# Side-chain recognition between a minibinder and peptide deformylase

The target is peptide deformylase from Thermoanaerobacter pseudethanolicus.

Target sequence: MAIRYVRKIGDEVLRKKAKPVTEINSHILTILEDMAQTMYLNDGVGLAANQIGVLRRLVVIDVGEGLLELINPEIVYEEGEQVGAEGCLSIPGVVGEVKRPKKVKVKYLDREGKEREIEGEDLLARALCHEIDHLNGVLFIDKAIRFLDEEEKEQVKEV

Starting binder sequence: DEAEELYEKLKKGKISTEEFFRKFLKLFEKKKGNKKIEKLYQEVKKLFEKAGEDYEEQLIALSIAYRKVMYELGMKIGFI

The two are predicted to dock like this:
Amino acid sequence: MAIRYVRKIGDEVLRKKAKPVTEINSHILTILEDMAQTMYLNDGVGLAANQIGVLRRLVVIDVGEGLLELINPEIVYEEGEQVGAEGCLSIPGVVGEVKRPKKVKVKYLDREGKEREIEGEDLLARALCHEIDHLNGVLFIDKAIRFLDEEEKEQVKEV
Amino acid sequence: DEAEELYEKLKKGKISTEEFFRKFLKLFEKKKGNKKIEKLYQEVKKLFEKAGEDYEEQLIALSIAYRKVMYELGMKIGFI
């Protein structure tokens, strides 16, 4: 169980496409555990494996409902739209407004290899889209419609 | 909000994990009588006690507890 180094913008790994997990072994499970710890200690809502230099399609998220571990996640349905602030542990000090679906359905495998589906709305939908983008080498700054200044960033943190 | 200020101090290392735990639980005592609050109180205790004396495990437990409480109380827990 180890804290991983969060890769920062400029590192080529953040632009690479992660490969599917074909076998859920102890190595994969250790990576998931390390990702969750890294997310929590860095006060993140989510983390993708690319952000710790691992090019496997692994995501962890906790919006307050408990730890969600997603192996090979895929968005299979999108509905509506929302605009909201996003930041990223890999892009410190930058906050942008990004348009996302209001609701998504995501298929994934859990840590036991069982097929699952989750329907996310609002923050969870945003987190799911943000983290899955990482797996494809896509960063939120690619999709931001504007960036917040220092005063605006403080107001978002207070809300 | 008192909880948010307290959590920021924890993240900046301005208070210990044990001090945060004690003060955070004390915030729940102000709202005693609510079944939801009492459930959250017990969950926070369990998470912190499971971490034992390992500082990093304590920080992880408190991060989990904080976001769970904020979520259950309908408070904004941040952004991505």

All structures and binding outcomes here are computed predictions, and none has been measured.

## Arg67Glu and Phe79Ile

Given Arg67Glu and Phe79Ile, binding is expected to be far weaker than in the starting design. Arg67, on the binder's fourth helix, forms a salt bridge with target Asp43 and hydrogen bonds to the target backbone at Gly44 and Asp62. Phe79, in the binder's C-terminal tail, covers a target patch that includes Ala85, Val95 and Val156. The variant cannot be placed reliably. Glutamate plausibly repels the acidic site and isoleucine covers less surface, but their effects cannot be separated.

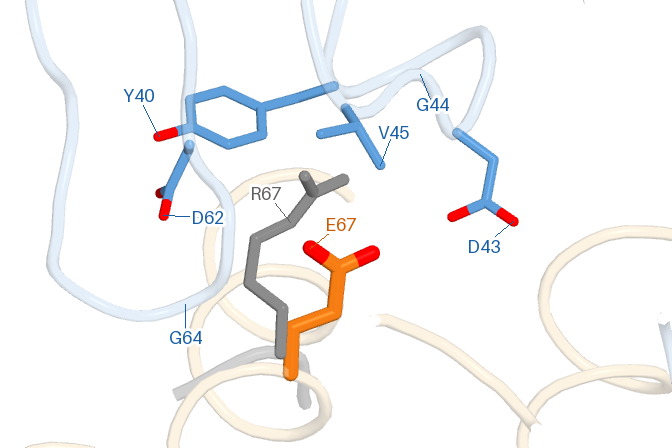
Arg67Glu, overlaid on the earlier pose near target Tyr40, Asp43 and Asp62, with the old side chain gray, the new one orange and target residues blue. In every panel, a dashed line is a polar contact in that particular model; the text goes by what most predictions agree on, which may be fewer bonds.

## Ile77Asp and Ile80Leu

The complex with the Ile77Asp and Ile80Leu variant is predicted to be less tight than the starting one. In the starting tail, Ile77 rests on target Val63 and Leu123, while the terminal Ile80 occupies a pocket lined by target Val45, Glu86, Arg126, Ala127 and His130. No dependable pose emerges for the variant. One likely cost is putting a carboxylate, which prefers water, against nonpolar side chains.

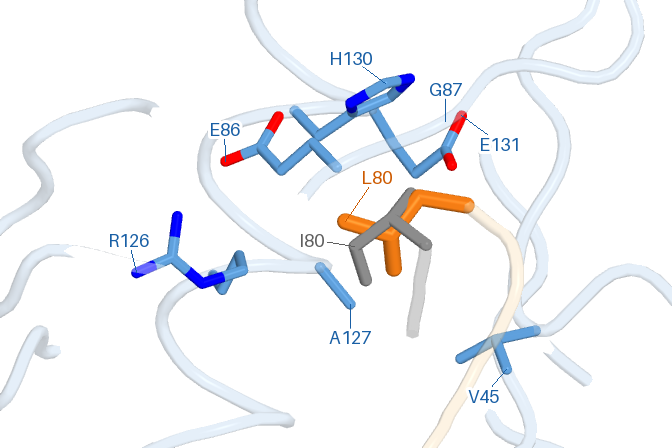
Ile80Leu among target Val45, Glu86, Arg126, Ala127 and His130.

## Ile60Arg and Ile80Met

According to the prediction, the variant with Ile60Arg and Ile80Met binds worse than the starting design. Binder Ile60, on the fourth helix, lies against target Gln37, Tyr40 and Leu41. A long, charged arginine may suit that surface poorly, and flexible methionine may fit the terminal pocket less well, although the modelled pose is too uncertain to show either.

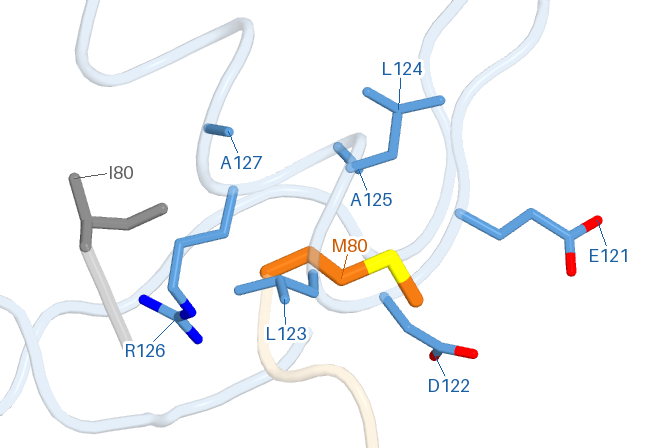
Ile80Met, overlaid on the earlier pose near target Leu123, Arg126 and Ala127.

## Ile60Ser and Arg67Lys

Under Ile60Ser and Arg67Lys, predicted affinity goes down, so the starting design remains the best design so far. The new contacts are uncertain. Serine offers little of the nonpolar surface that isoleucine presents to target Tyr40 and Leu41. Lysine keeps the positive charge at binder position 67 but lacks the branched guanidinium group, which may be needed to reach the target backbone at both Gly44 and Asp62.

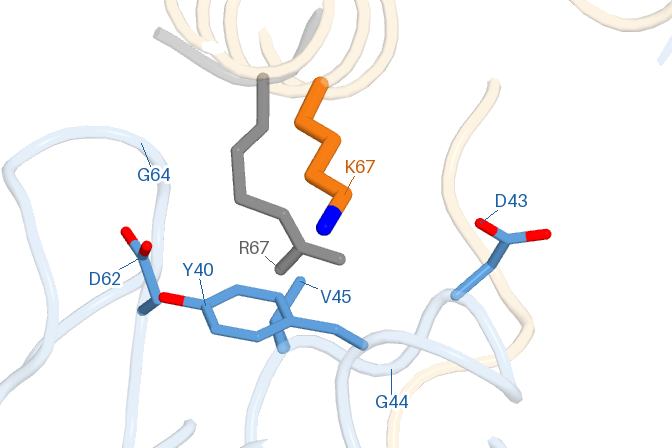
Arg67Lys beside target Tyr40, Asp43, Gly44 and Asp62.

## Ile77Phe and Ile80Phe

The predicted effect of Ile77Phe and Ile80Phe is a large improvement in target engagement, and this variant becomes the best design so far. The pose shifts. Binder position 77 leaves target Val63 and Leu123, and its new ring lies on target Ala85, Glu86, Gly87, Val95, Val156 and Lys157, largely taking over the patch from binder Phe79.

Binder Phe80 keeps the pocket contacts of isoleucine, while its backbone gains hydrogen bonds to target Gln51 and to the target backbone at Gly87 and Leu89. Binder Met70 also reaches target Val159, and binder Tyr71 meets target Val63. The larger rings appear to seat the tail so that its main chain can pair with the target, though neither edit can take sole credit.

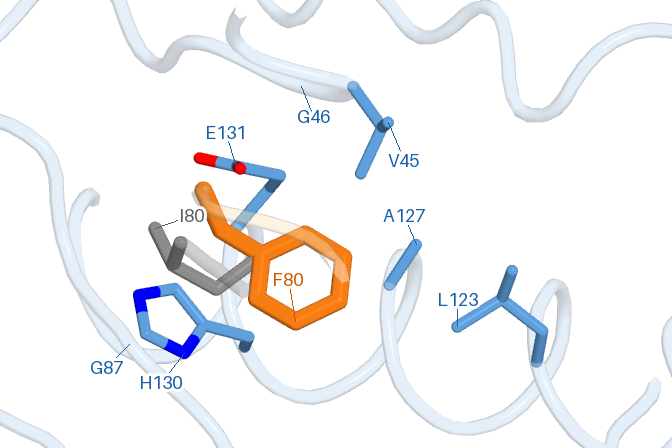
Ile80Phe near target Val45, Gly87, Ala127 and His130, with the old binder overlaid on the new pose.

## Glu4Lys and Leu73Phe

With Glu4Lys and Leu73Phe, the model expects diminished binding relative to the best design so far. On the binder's first helix, lysine removes a like-charge pairing with target Glu154, yet only grazes that residue. On the fourth helix, phenylalanine barely reaches target Val159, where leucine sat closely, and binder Met75 loses target Lys157 and Val159. The lost packing probably outweighs any electrostatic relief.

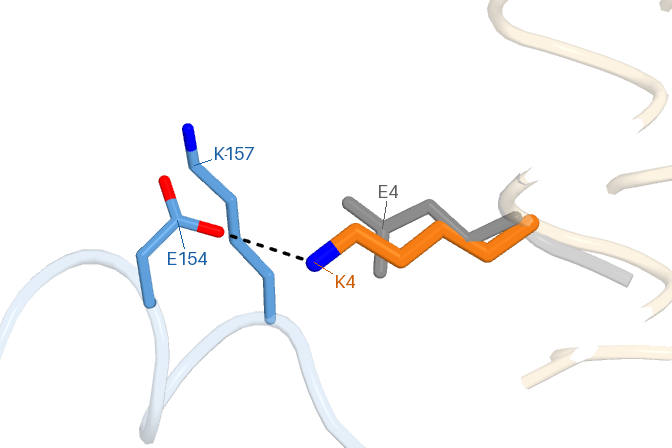
Glu4Lys near target Glu154 and Lys157.

## Glu56Lys and Phe80Ile

The variant carrying Glu56Lys and Phe80Ile is modelled as binding less tightly than the best design so far. Lys56, on the binder's fourth helix, gains packing against target Ile3 and Leu41. Binder Ile80 still occupies the pocket and bonds to the backbone of target Gly87, but the hydrogen bonds to target Gln51 and Leu89 disappear. This suggests that the ring helps position the terminal backbone as well as filling space.

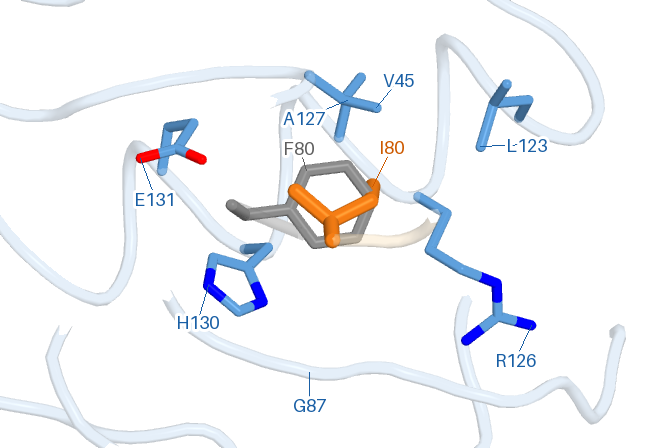
Phe80Ile among target Val45, Gly87, Leu123 and His130.

## Met70Ile and Met75Glu

By the prediction, the Met70Ile and Met75Glu variant binds far worse than the best design so far. Both binder methionines hold the target's C-terminal end: Met70, on the fourth helix, touches target Val159, and Met75, in the tail, touches target Lys157 and Val159. The variant has no trustworthy pose. A shorter, branched side chain and a charged one may be unable to reproduce this pliable, nonpolar packing.

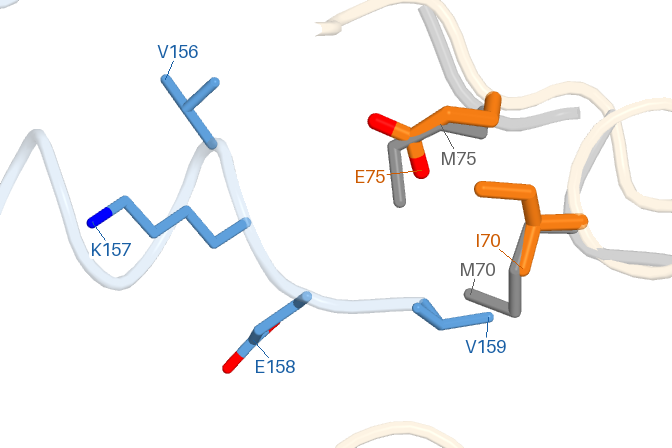
Met70Ile and Met75Glu beside target Val156, Lys157, Glu158 and Val159.

## Tyr7Leu and Ser63Lys

Under Tyr7Leu and Ser63Lys, computed affinity holds about steady, and the edits are not carried forward. On the binder's first helix, leucine gives up tyrosine's hydrogen bond and packing with target Asp43. On the fourth, lysine trades serine's hydrogen bond to the backbone of target Tyr40 for a salt bridge with the same Asp43. The changes may offset each other, or both may matter little.

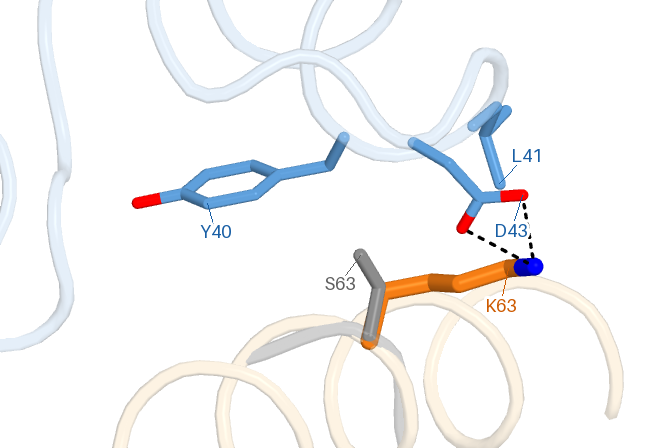
Ser63Lys near target Tyr40, Leu41 and Asp43.

## Phe77His and Phe80Val

The modelled effect of Phe77His and Phe80Val is reduced engagement relative to the best design so far. The pose shifts, and binder His77 leaves the patch around target Val95 to hydrogen bond with target Asp43. Binder Val80 only brushes target Gly87, losing the pocket contacts and backbone bonds. A polar ring and a small aliphatic group together seem insufficient to anchor the tail.

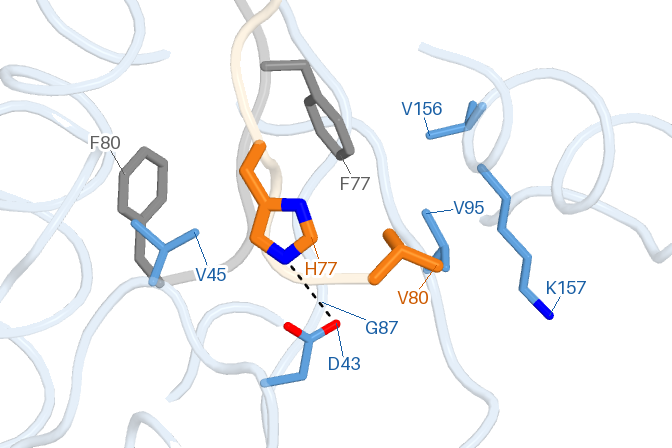
Phe77His and Phe80Val with target Asp43, Val45, Gly87 and Val95, the old binder overlaid on the new pose.

## Tyr71Ile and Gly78Pro

Given Tyr71Ile and Gly78Pro, the model expects greatly diminished binding. In the best design so far, Tyr71 on the fourth helix lies along target Val63, Gly64 and Glu65 and hydrogen bonds to the last, which an isoleucine side chain cannot do. Binder Gly78 makes little contact, but proline would restrict the tail's shape and remove a backbone hydrogen-bond donor. Without a reliable pose, either explanation remains possible.

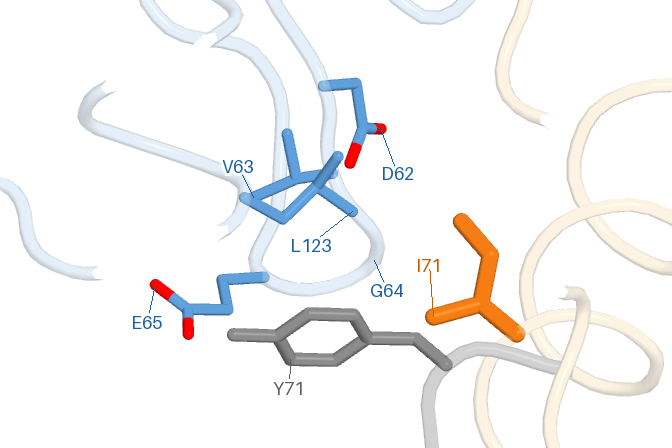
Tyr71Ile beside target Val63, Gly64, Glu65 and Leu123.

## Asp1Asn and Glu4Arg

The complex with the Asp1Asn and Glu4Arg variant is predicted to be tighter, making this the best design so far. Binder Arg4 replaces the repulsion from target Glu154 with salt bridges to target Glu154 and Glu158, and it lies against target Lys157 despite their shared charge. The binder's first residue only skims target Val159, before and after. The contacts point to arginine, although removing aspartate's charge near this acidic stretch may also help.

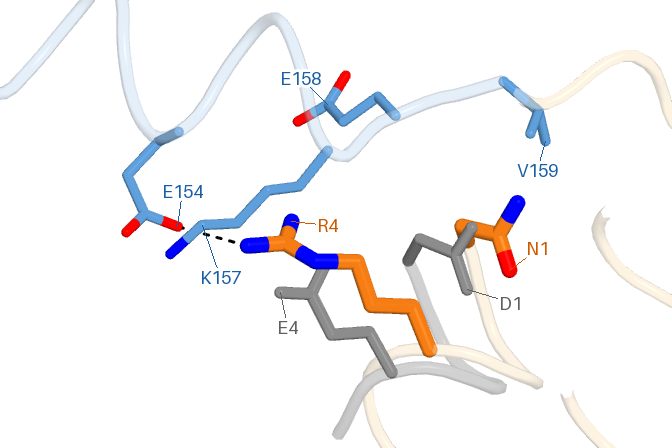
Asp1Asn and Glu4Arg near target Glu154, Lys157, Glu158 and Val159.

## Arg67His and Lys76Ile

According to the prediction, the Arg67His and Lys76Ile variant binds far worse than the best design so far. Its placement is unresolved. Lys76, in the binder's tail, has only a glancing contact with target Leu123 to lose, so position 67 is the likelier cause. Histidine is shorter than arginine and mostly neutral, and it probably cannot bridge the target backbone at Gly44 and Asp62.

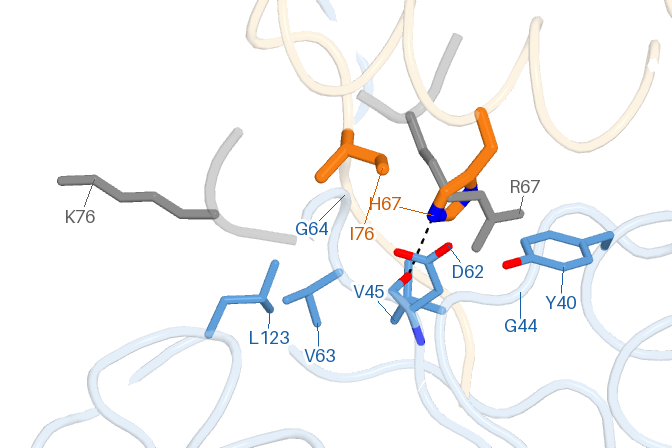
Arg67His and Lys76Ile with target Tyr40, Gly44, Asp62 and Leu123.

## Arg4Glu and Phe77Asp

Under Arg4Glu and Phe77Asp, predicted affinity falls far below that of the best design so far. Binder position 4 loses its salt bridges, and Asp77 retains only faint contact with target Val156 and Val159. Binder Met70, Leu73 and Met75 also lose packing on the target's C-terminal end. Both edits add negative charge near an acidic region, and together they appear to release this side of the interface.

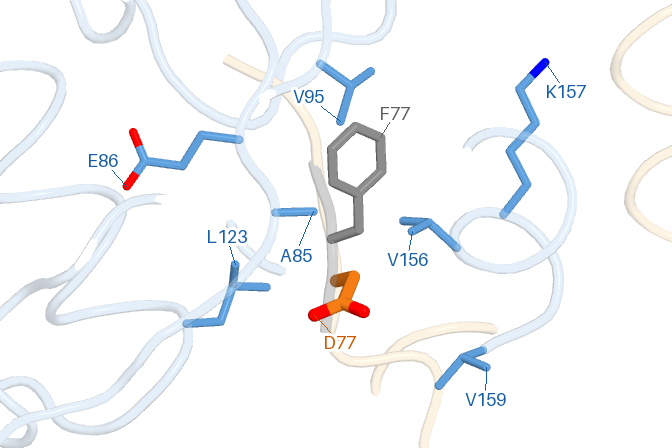
Phe77Asp near target Ala85, Glu86, Val95 and Val156.

## Phe77Asp and Phe80Leu

The computed effect of Phe77Asp and Phe80Leu is much weaker engagement than in the best design so far. Binder Asp77 abandons the patch that the ring covered. Binder Leu80 keeps the pocket contacts but none of the hydrogen bonds to target Gln51, Gly87 and Leu89, so occupying the pocket seems insufficient to align the backbone. The unedited binder Arg4 also loses its salt bridge to target Glu154, suggesting that the tail supports distant contacts.

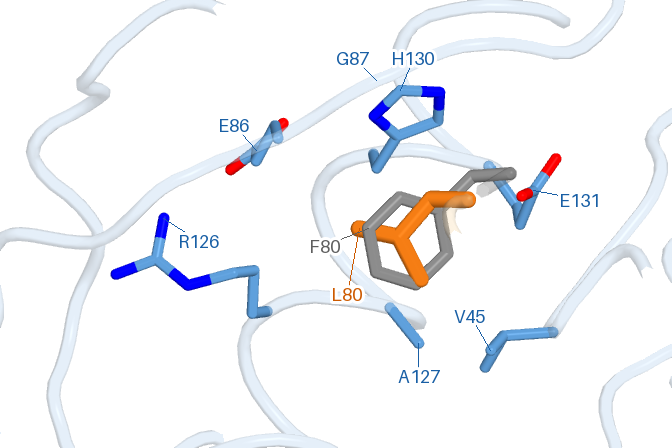
Phe80Leu among target Val45, Glu86, Arg126, Ala127 and His130.

## Glu57Phe and Phe79Asp

Given Glu57Phe and Phe79Asp, binding is expected to be weaker than in the best design so far. Binder position 57, on the fourth helix, hardly meets the target in either form. Binder Asp79 keeps the backbone pairing with target Val45 and packing on target Gly87 and Leu89, and trades contact with target Lys157 for a hydrogen bond to the backbone of target Cys88. These contacts do not clearly explain the decline; partly burying a charge or exposing a ring might.

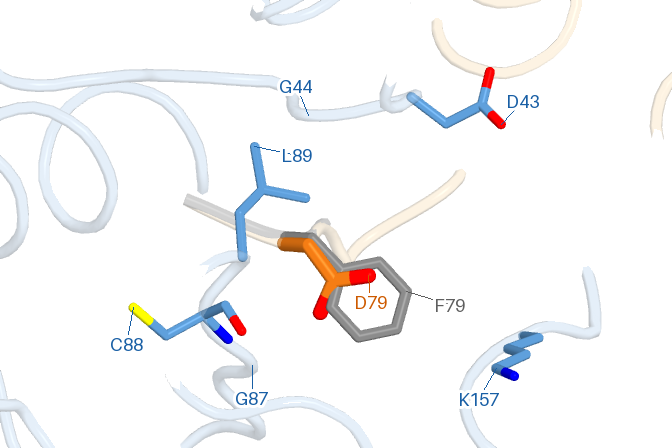
Phe79Asp beside target Gly87, Cys88, Leu89 and Lys157.

## Glu8Lys and Phe79Asn

The variant with Glu8Lys and Phe79Asn is predicted to bind more tightly, and it becomes the best design so far. On the binder's first helix, Lys8 forms a salt bridge with target Glu154, where glutamate had no lasting contact. Binder Asn79 makes the same contacts as aspartate in the previous variant, including the bond to target Cys88, and binder Gly78 gains a backbone pairing with target Gly87. A neutral amide may be easier to bury than a carboxylate, but the different partner edits prevent a clean comparison.

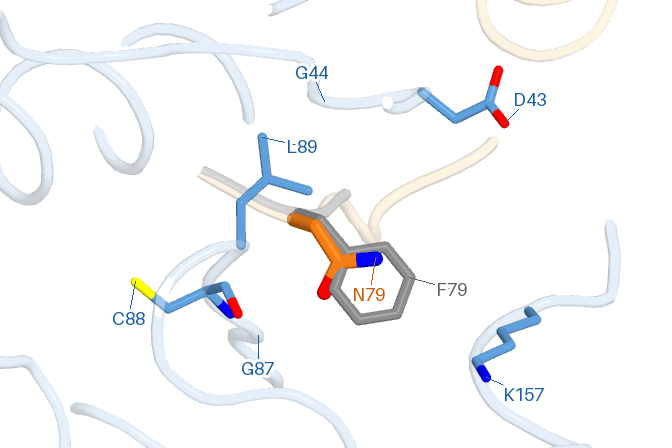
Phe79Asn beside target Gly87, Cys88, Leu89 and Lys157.

## Leu59Gln and Ile60Tyr

In the prediction, the Leu59Gln and Ile60Tyr variant binds far worse than the best design so far. On the binder's fourth helix, Gln59 loses target Leu41, while Tyr60 keeps target Gln37 but loses target Tyr40 and Leu41. Binder Lys11 also gives up its hydrogen bond to the backbone of target Leu41. This face of the target helix appears to prefer compact aliphatic partners to polar or bulky ones.

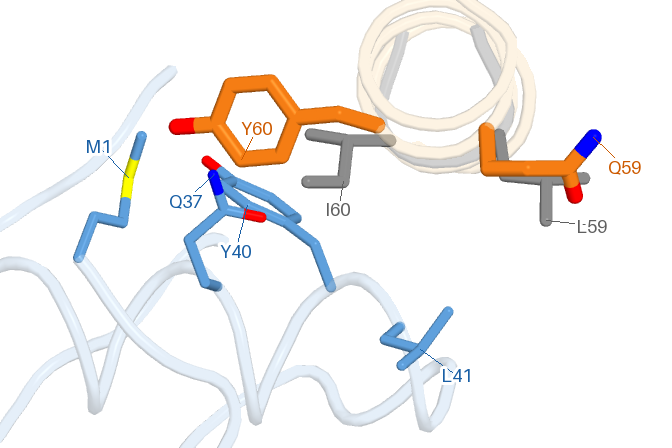
Leu59Gln and Ile60Tyr near target Met1, Gln37, Tyr40 and Leu41.

## Lys76Leu and Phe77Asp

Under Lys76Leu and Phe77Asp, modelled affinity drops steeply from that of the best design so far. Binder Leu76 gains packing on target Val45, Val63 and Leu123, but Asp77 scarcely touches the target, and binder Arg4 and Lys8 both lose their salt bridges to target Glu154. Every variant containing Asp77 fares worse whatever its partner edit, which strongly suggests that a carboxylate is unsuitable there.

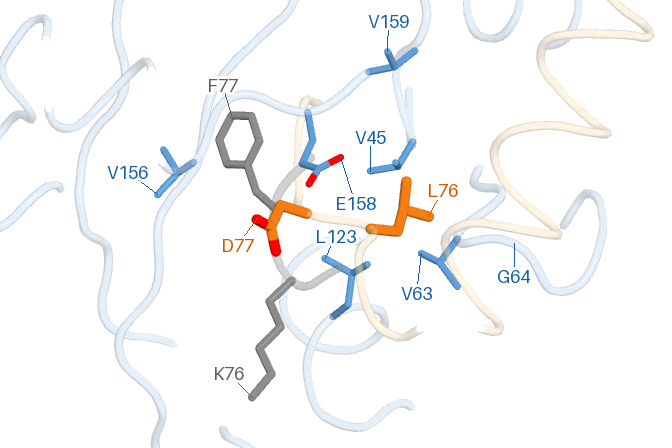
Lys76Leu and Phe77Asp with target Val45, Val63, Leu123 and Val156.

## The design with Asp1Asn, Glu4Arg, Glu8Lys, Ile77Phe, Phe79Asn and Ile80Phe

The best design overall carries these six edits. Its interface is modelled with confidence, and it is predicted to bind far better than the starting design.

Final binder sequence: NEARELYKKLKKGKISTEEFFRKFLKLFEKKKGNKKIEKLYQEVKKLFEKAGEDYEEQLIALSIAYRKVMYELGMKFGNF

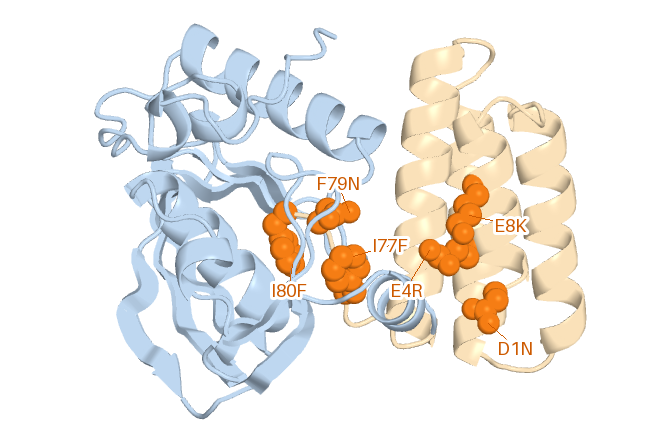
The final complex, with the target pale blue, the binder pale orange and side chains that differ from the start as orange spheres.

## What the target wants from a binder

The predictions favor a binder tail anchored by two phenylalanines, with Phe77 on the patch around target Val95 and Val156, and Phe80 in the pocket by target Val45 and His130. Between them, Gly78 and a neutral, polar Asn79 hydrogen bond to the target backbone.

On the binder's fourth helix, they favor aliphatic Leu59 and Ile60 against the target helix bearing Tyr40 and Leu41, Arg67 bonded to the target backbone, and Tyr71 beside target Glu65. Nonpolar binder residues at 70, 73 and 75 gather around target Val159, while Arg4 and Lys8 on the binder's first helix complement target Glu154. Positive charge alone is no guarantee, since the variant with binder Lys4 forms no such bridge.

Because the edits come in pairs, advice on any single position is an inference. The predictions most consistently disfavor aspartate at binder position 77, replacement of Arg67, and smaller aliphatic residues in place of Phe80. They also argue for avoiding proline at 78, acidic residues at 4, 75 and 79, and polar or bulky side chains at 59 and 60.